# Antibody variants against toxin RelG

The target is toxin RelG from unclassified Bacteroidales.

Target sequence: MYNVIFSKKAEKMLNKLPNDYYRLIKRHISSLEQNPRPFGYCKLVGSDDKYRIRTGDYRVVYSIKDDVLTVKVIKIDHRSEVYRV

Starting antibody Fv, numbered sequentially along each chain: VH: DVQLQESGPSLVKPSQTLSLTCSVTGDFDSGDPWSWIRKFPGNRLEYMGYVASDGRTAYNPSLKSRISITRDTSKNQYYLDLNSVTTEDTATYYCANFDGPYWGQGTLVTVSA VL: DIVLTQSPATLSVTPGNSVSLSCRASQSVSFWLHWYQQKSHESPRLLIKYINFRESGIPSRFSGSGSGTDFTLSINSVETEDFGMYFCQQGNKLPLTFGGGTKLEIK

A model of the two together, with the target as the first chain:
């Protein structure tokens, strides 16, 4: 079972989420403890250890260190934030 | 918006290869995996597989010896090849992004002598 | 393979009444359970994902519930546009599978 830790950037975004999105995103991130490579995951181009999963309009970017069973959540992006500019 | 259109033959003879193209237009996330799903007569849906942005595939084990799913990112096209078809492969074939919500219209392929 | 058993196979309802559609999995699918609607001559339409998260643009009369192996799609005050086929789909294990469907028809 993997240990999941968060960057400060990811923690800040998580704390901004509306309650229903917070619960959904937390559930997806917690599932990475048991399976850090769920069906539909994408490996980021130009990276050996960075991955992305999509949860609705959110994207969770994380890294996996299999040798120490650790997942680090790097950032959480919301697609609709692009359109507020 | 995002639009998906399947194209290819509507009639294929047994033992031939069924080849379909999914063309995608609009503001879609090219980093998402892209899937093929088919619906048999009698309303049974079967998930065939997907191809990820890095070229990795995940296939339904029942099809693994016959199926190939590929992509051409420069054309925003996704391809299904299904080898050695039989009449049991007659179905409506859909392309879709992995986690939804974007689905093509579907294309009926009949396998008949 | 994870088998998803949907019941009933056909559900007849008068518009305005509420219904519940069942999906049972042969083994746990955790929260990786999704609901689709498909009307005649149309592509499947994603309604609910991850048990209970309504897709954007889906009316609030649709809701999902359940856990593990037992899941329910509820439609409050069915409208005439709701008639058609409903499928559940699991994304927990390969092969990814769909249920056999429930046909919702006018009584």
């Amino acid at each position: 079972m993997y240990n999941v830790i968060f960057s400060k950037k990811a923690e800040k975004m998580l704390n901004k989420l509306p309650n229903d999105y917070y619960r959904l995103i937390k559930r997806h991130i917690s599932s990475l403890e048991q399976n850090p490579r769920p069906f539909g995951y994408c490996k980021l181009v130009g990276s050996d250890d960075k991955y992305r999963i999509r949860t609705g309009d959110y994207r969770v970017v994380y890294s996996i260190k299999d040798d120490v069973l650790t997942v680090k959540v790097i950032k959480i992006d919301h697609r609709s934030e692009v359109y507020r500019v | 918006d995002v639009q998906l259109q399947e194209s290819g033959p509507s009639l294929v003879k047994p033992s031939q290869t069924l080849s379909l193209t999914c063309s995608v237009t609009g503001d879609f996330d090219s980093g998402d995996p892209w899937s093929w799903i088919r619906k048999f007569p009698g309303n049974r849906l079967e998930y065939m597989g997907y191809v990820a942005s890095d070229g990795r595939t995940a296939y339904n084990p029942s099809l693994k010896s016959r199926i190939s799913i590929t992509r051409d990112t420069s054309k925003n096209q996704y391809y299904l090849d299904l080898n050695s078809v039989t009449t049991e492969d007659t179905a409506t074939y859909y392309c879709a992004n992995f986690d939804g919500p974007y689905w093509g219209q579907g294309t009926l392929v009949t396998v008949s002598a | 393979d994870i088998v998803l058993t949907q019941s009933p196979a056909t559900l007849s309802v008068t518009p305005g009444n509420s219904v519940s559609l069942s999906c049972r999995a042969s083994q746990s699918v955790s929260f990786w359970l999704h609901w689709y609607q498909q009307k005649s001559h149309e592509s499947p339409r994603l309604l609910i994902k991850y048990i209970n998260f309504r897709e954007s643009g889906i009316p609030s009369r649709f809701s999902g519930s359940g856990s593990g192996t037992d899941f329910t799609l509820s439609i409050n005050s069915v409208e005439t546009e709701d008639f058609g086929m409903y499928f559940c789909q699991q994304g927990n294990k390969l092969p990814l599978t769909f249920g056999g469907g429930t046909k919702l028809e006018i009584k």

All structures and binding outcomes here are computational predictions, not measurements.

## Heavy CDR-H1 and the target's arginines

The first variant combines heavy p.Asp29Gln, p.Asp32Gly and p.Asn97Ser. Asp29 forms salt bridges with target Arg52 and Arg59, Asp32 with target Arg52 and Arg54, and Asn97 in CDR-H3 grazes Arg54. With these mutations, predicted binding stays put, and the starting design remains the running best.

The salt bridges disappear and light Leu96 loses target Phe39, while heavy Ser30 gains a backbone hydrogen bond to target Arg52. That bond may compensate, or the exposed salt bridges may contribute little here.

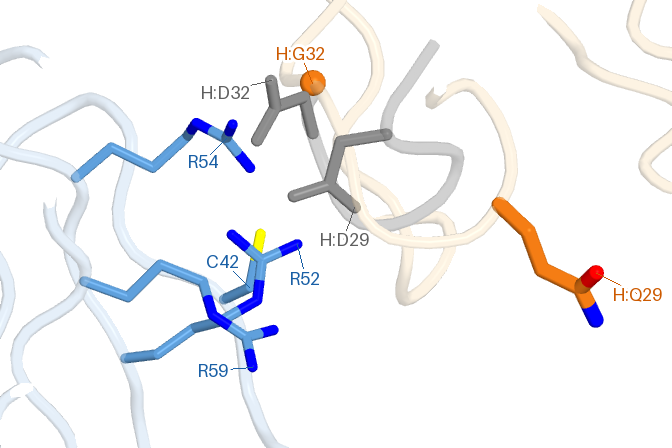
Heavy p.Asp32Gly and p.Asp29Gln near target Cys42, Arg52, Arg54 and Arg59, with old side chains gray, new ones orange and target residues blue. Here and below, any dashes link polar atoms that lie close in one sampled model; some don't hold up in repeat predictions, and the text doesn't count them.

## Light CDR-L2 and the target helix

Light p.Phe53Thr replaces a ring lying against target Asp20, Tyr21 and Leu24. When it goes into the binder, predicted affinity falls sharply. No reliable bound structure emerges. Threonine is probably too small and polar to cover this patch.

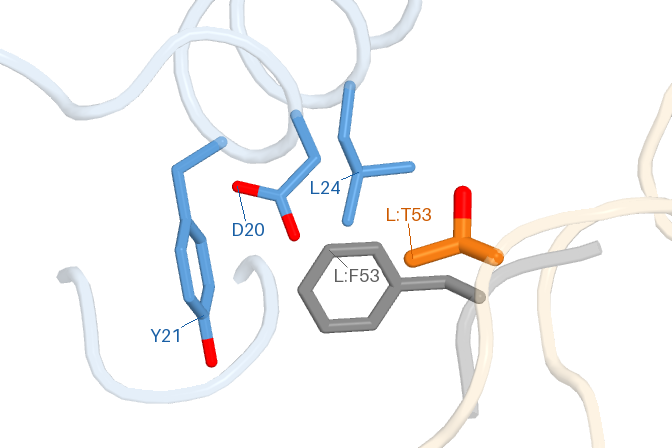
Light p.Phe53Thr beside target Asp20, Tyr21 and Leu24.

## The edges of heavy CDR-H3 and CDR-H2

Heavy p.Asn97Lys and p.Asp99Ser change residues that only brush target Arg54. Carrying both, the binder is predicted to bind far worse than the running best. Its placement becomes uncertain. Adding a positive charge and removing a negative one near an arginine could be unfavorable, but the effects cannot be separated.

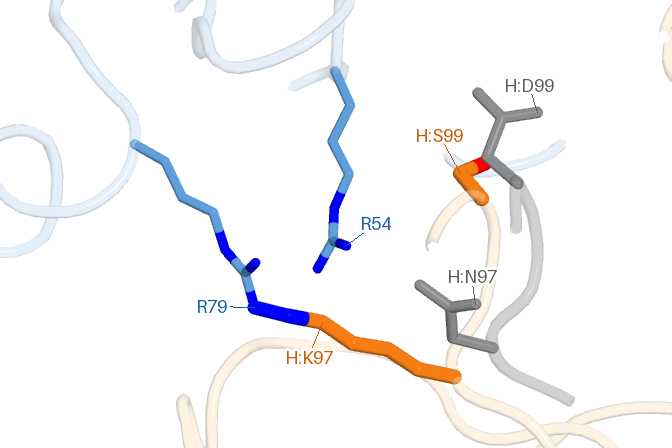
Heavy p.Asn97Lys and p.Asp99Ser near target Arg54 and Arg79.

Next come heavy p.Asp54Phe and p.Tyr102Pro. Asp54 sits marginally against target Lys43, and Tyr102 against target Arg79. This variant's predicted affinity sinks far below the running best. The complex cannot be modelled with confidence, which such faint original contacts do not explain. Proline may distort CDR-H3, or phenylalanine may suit the lysine's surroundings poorly.

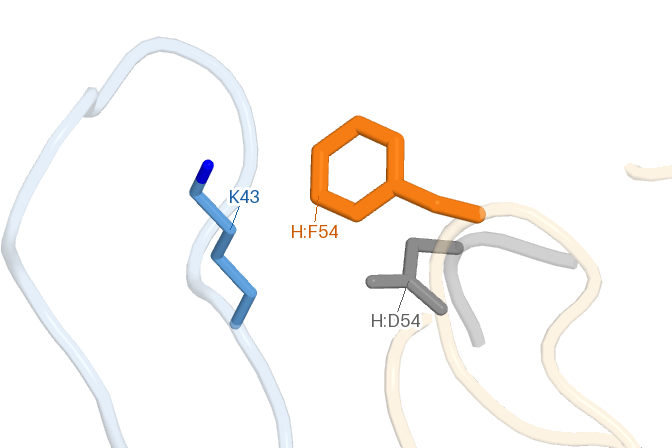
Heavy p.Asp54Phe beside target Lys43.

## Light CDR-L1 and the target helix

Light p.Phe31Leu replaces a ring resting on target Arg27, His28 and Ser31. The variant is expected to bind about as well as the running best, and is not kept. Leucine only skims those residues, suggesting that the ring's nonpolar contact adds little on this polar surface.

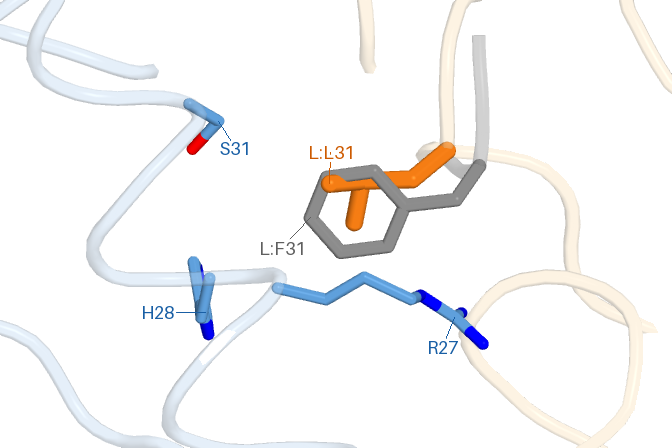
Light p.Phe31Leu beside target Arg27, His28 and Ser31.

Light p.Trp32Arg changes the neighboring residue, which leans on target His28 and Pro38. Predicted binding goes up, and this variant becomes the running best. Arginine gives up the ring's packing and hydrogen-bonds to target Ser31. A flexible hydrogen-bond donor seems to suit this end of the helix better than a bulky ring.

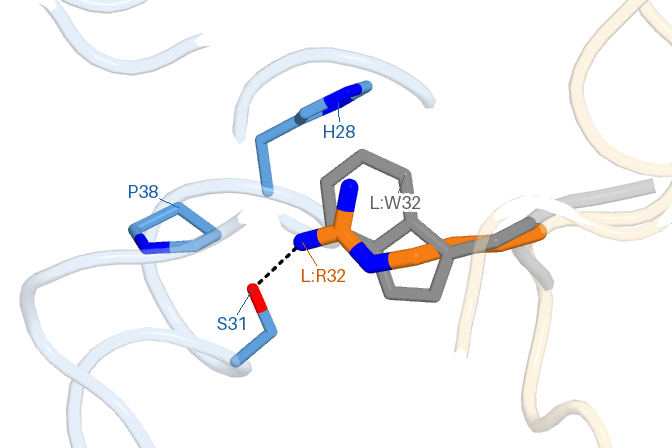
Light p.Trp32Arg with target His28, Ser31 and Pro38.

## The heavy chain and the target's Phe39 loop

Heavy p.Ser53Met lengthens a CDR-H2 residue that scarcely reaches target Cys42. With it in the binder, predicted affinity holds, and serine stays. Methionine merely grazes target Cys42 and Lys43, apparently finding no pocket to fill.

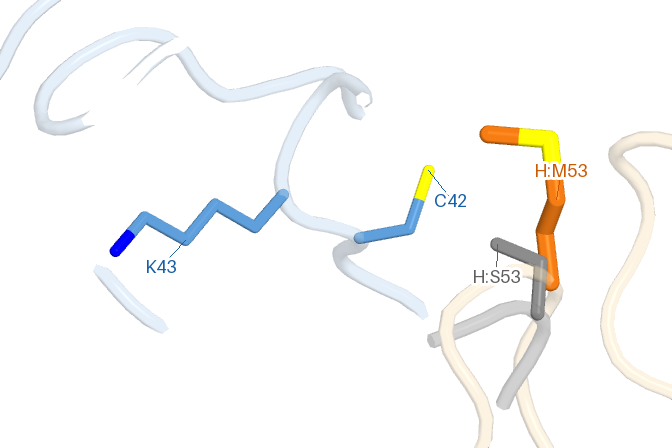
Heavy p.Ser53Met near target Cys42 and Lys43.

Heavy p.Asp32Gln comes with heavy p.Phe98Asn. Asp32 lies against target Arg54 in a salt bridge, and Phe98 covers target Phe39 and Gly40. Carrying the pair, the binder is predicted to bind worse than the running best.

Gln32 stays against Arg54 with a hydrogen bond, Asn98 retains only Phe39, and heavy Tyr50 loses its hydrogen bond to the Gly40 backbone. Since the first variant tolerates losing Asp32, a polar side chain against Phe39 is the likelier cost, though this is untested alone.

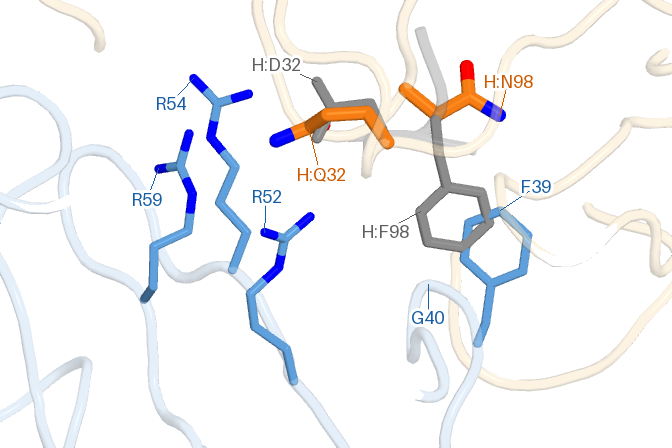
Heavy p.Asp32Gln and p.Phe98Asn with target Phe39, Gly40, Arg52, Arg54 and Arg59.

## Both chains, from the helix to the arginines

Heavy p.Asp99Asn is paired with light p.Phe31Tyr. Asp99 is in faint contact with target Arg54, while Phe31 rests on target Arg27, His28 and Ser31. The variant's predicted affinity rises above the running best, and both mutations are carried forward.

Tyr31 keeps the ring's contacts, reaches target Leu24 and hydrogen-bonds to His28 and Ser31. Asn99 still only brushes Arg54. Elsewhere, heavy Asp27 gains a salt bridge with target Arg79, light Tyr50 loses a backbone hydrogen bond to target Arg27, and light Lys49 comes near the like-charged Arg54. The new hydroxyl is a plausible source of the gain, but it is not isolated.

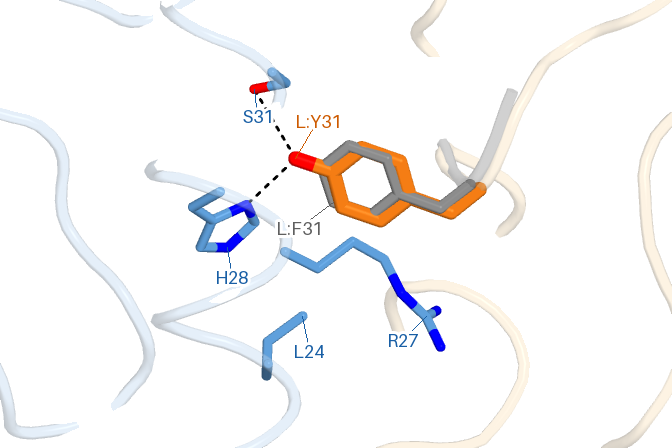
Light p.Phe31Tyr with target Leu24, Arg27, His28 and Ser31.

Heavy p.Asp29Thr and light p.Lys93Leu follow. Asp29 pairs with target Arg52 and Arg59, and Lys93 lies at the fringe of target Phe39. This variant is expected to bind much less tightly than the running best.

Thr29 makes no lasting contact, and Leu93 remains peripheral. Heavy Asp27 also loses its salt bridge and backbone hydrogen bond to target Arg79, and heavy Asp32 its packing against Arg54. The first variant loses Asp29 without a net cost, so this wider loosening of CDR-H1, or the light mutation, may matter more than the charge.

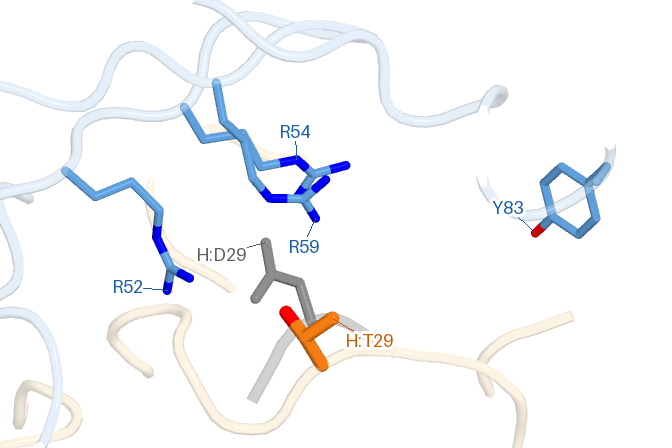
Heavy p.Asp29Thr near target Arg52, Arg54, Arg59 and Tyr83.

## Around target Phe39

Heavy p.Tyr50Phe, p.Ser53Gly and p.Phe98Leu arrive together. Tyr50 contacts target Phe39 and hydrogen-bonds to the Gly40 backbone, and Ser53 skims target Cys42 and Lys43. Phe98 covers Phe39 and Gly40 and makes a backbone hydrogen bond to target Arg54. Predicted binding goes up, and all three join the running best.

Phe50 and Leu98 keep only Phe39, and Gly53 has no steady partner. Heavy Pro33 trades Cys42 for Phe39, while heavy Asn99 settles against Gly40 and hydrogen-bonds to its backbone. Heavy Gly31 loses a backbone hydrogen bond to target Arg52, and heavy Asp32 its packing against Arg54. Smaller side chains may let Phe39 nestle into a nonpolar pocket, although no single mutation can take the credit.

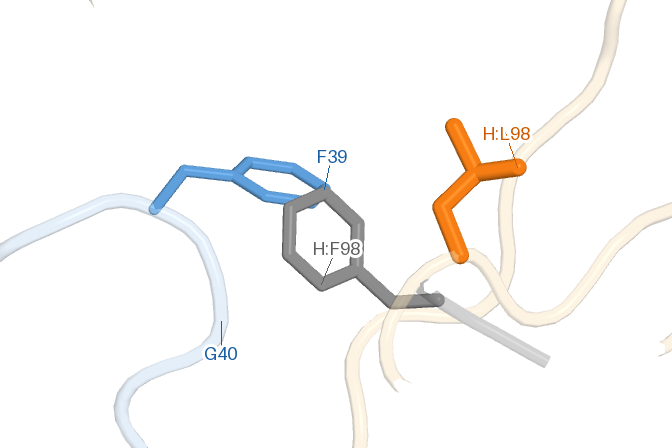
Heavy p.Phe98Leu beside target Phe39 and Gly40.

Light p.Leu96Gln changes a CDR-L3 residue that also presses against target Phe39. When it enters the binder, predicted affinity falls. Glutamine still contacts the ring, so the likely cost is burying a polar amide where leucine offers a hydrocarbon surface.

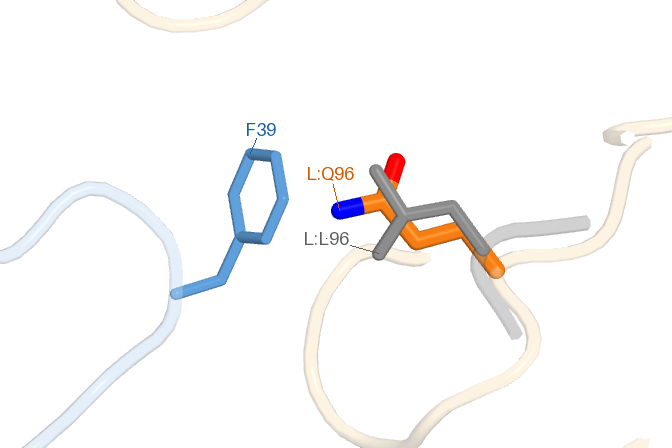
Light p.Leu96Gln beside target Phe39.

## Across the helix and the Phe39 loop

The next variant combines heavy p.Pro33Arg with light p.Arg32Leu and p.Tyr50His. Pro33 lies against target Phe39 and Gly40, Arg32 hydrogen-bonds to target Ser31, and Tyr50 covers target Leu24 and His28. Carrying these, the binder is predicted to bind far worse than the running best. No dependable arrangement is found. A large charged residue beside Phe39, a lost hydrogen bond and a smaller ring on the helix could each contribute.

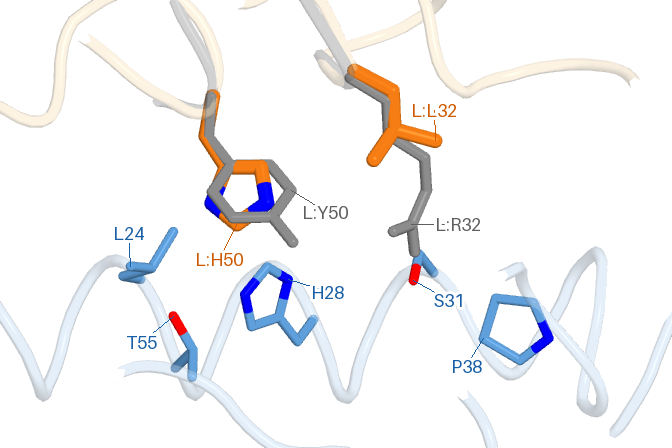
Light p.Tyr50His and p.Arg32Leu, overlaid on the earlier design's pose, with target Leu24, His28, Ser31, Pro38 and Thr55.

Light p.Phe53Trp is combined with light p.Leu96Gln. Phe53 covers target Asp20, Tyr21 and Leu24, and Leu96 meets target Phe39. The variant's predicted affinity sinks far below the running best. Both new residues keep the same partners, so contacts do not explain the drop. It exceeds that of p.Leu96Gln alone, suggesting that tryptophan adds a cost, perhaps through its bulk.

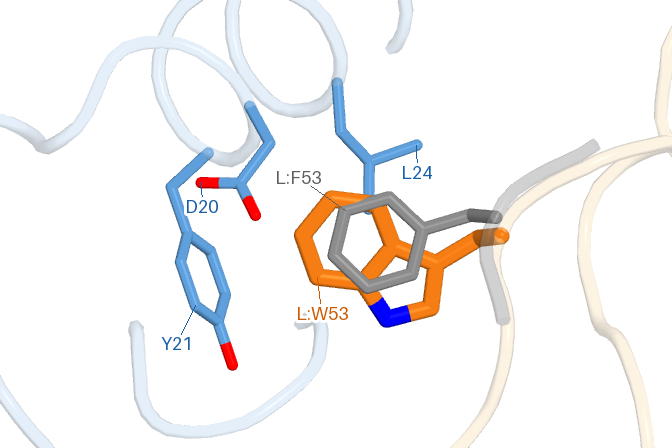
Light p.Phe53Trp with target Asp20, Tyr21 and Leu24.

Heavy p.Pro33Met accompanies light p.Tyr50Thr and p.Leu94Pro. Pro33 touches target Phe39 and Gly40, Tyr50 touches target Leu24 and His28, and Leu94 flanks Phe39. This variant is expected to bind much less tightly than the running best. Its bound position is unresolved. Reshaping the Phe39 pocket while removing a ring from the helix may disturb both patches, but the individual effects are unknown.

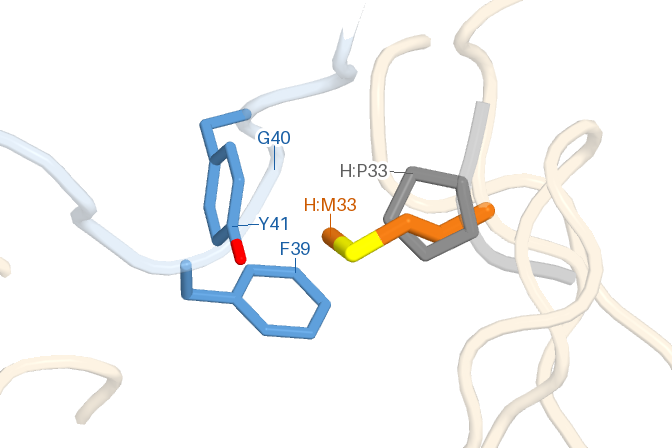
Heavy p.Pro33Met, overlaid on the earlier design's pose, with target Phe39, Gly40 and Tyr41.

Heavy p.Asn99Thr is paired with light p.Tyr31Thr. Asn99 lies against target Gly40 and Arg54 and hydrogen-bonds to the Gly40 backbone. Tyr31 spans target Arg27, His28 and Ser31, hydrogen-bonding to the latter two. Predicted binding goes down steeply.

Thr99 hydrogen-bonds to Arg54 but leaves Gly40, Thr31 retains only Arg27, and heavy Arg56 loses a hydrogen bond to target Tyr41. Threonine probably lacks the reach or geometry to reproduce the original hydrogen bonds, though either mutation could dominate.

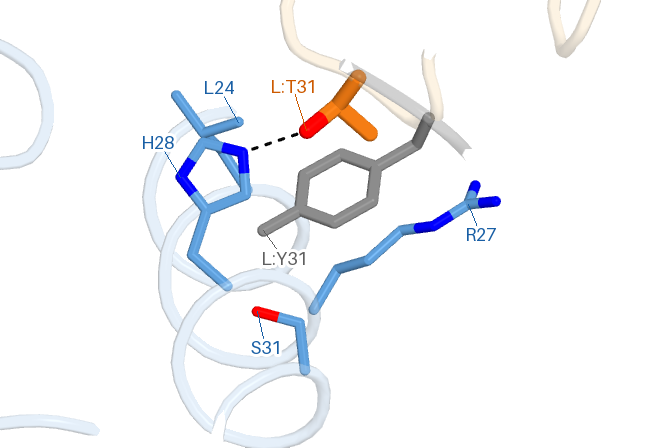
Light p.Tyr31Thr with target Leu24, Arg27, His28 and Ser31.

## The interface as a whole

The best design carries heavy p.Tyr50Phe, p.Ser53Gly, p.Phe98Leu and p.Asp99Asn, with light p.Phe31Tyr and p.Trp32Arg. It is predicted to bind far better than the start, with a confidently modelled interface.

Final sequence: VH: DVQLQESGPSLVKPSQTLSLTCSVTGDFDSGDPWSWIRKFPGNRLEYMGFVAGDGRTAYNPSLKSRISITRDTSKNQYYLDLNSVTTEDTATYYCANLNGPYWGQGTLVTVSA VL: DIVLTQSPATLSVTPGNSVSLSCRASQSVSYRLHWYQQKSHESPRLLIKYINFRESGIPSRFSGSGSGTDFTLSINSVETEDFGMYFCQQGNKLPLTFGGGTKLEIK

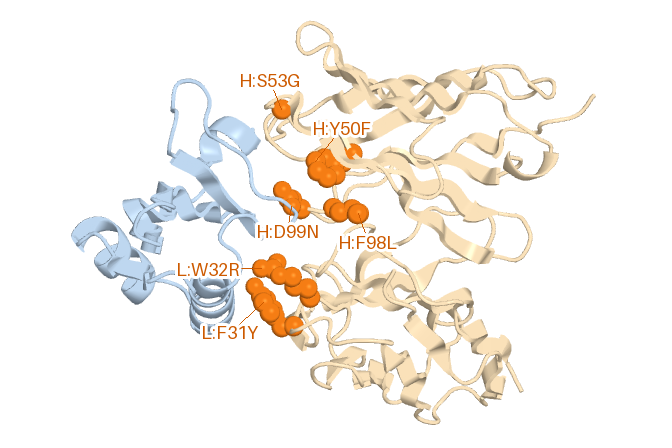
The final complex, with the target pale blue, the binder pale orange and side chains that differ from the start as orange spheres.

The predictions favor a nonpolar enclosure for target Phe39, built from heavy Pro33, Phe50 and Leu98 and light Leu94 and Leu96. Beside it, heavy Asn99 and Arg56 supply hydrogen bonds to the backbone of target Gly40 and Tyr41, respectively.

On the helix, they favor aromatic rings near target Tyr21 and Leu24, as in light Phe53 and Tyr50. Toward target His28 and Ser31, they favor long hydrogen-bonding side chains, as in light Tyr31 and Arg32. Heavy Asp27, Asp29 and Asp32 complement target Arg79, Arg52 and Arg54, although the latter two aspartates appear replaceable in some combinations.

The predictions argue against glutamine at light 96 and against either threonine or, less directly, tryptophan at light 53. Combined mutations also counsel caution about a polar residue at heavy 98, lysine at heavy 97, and replacing heavy Pro33 or light Tyr50.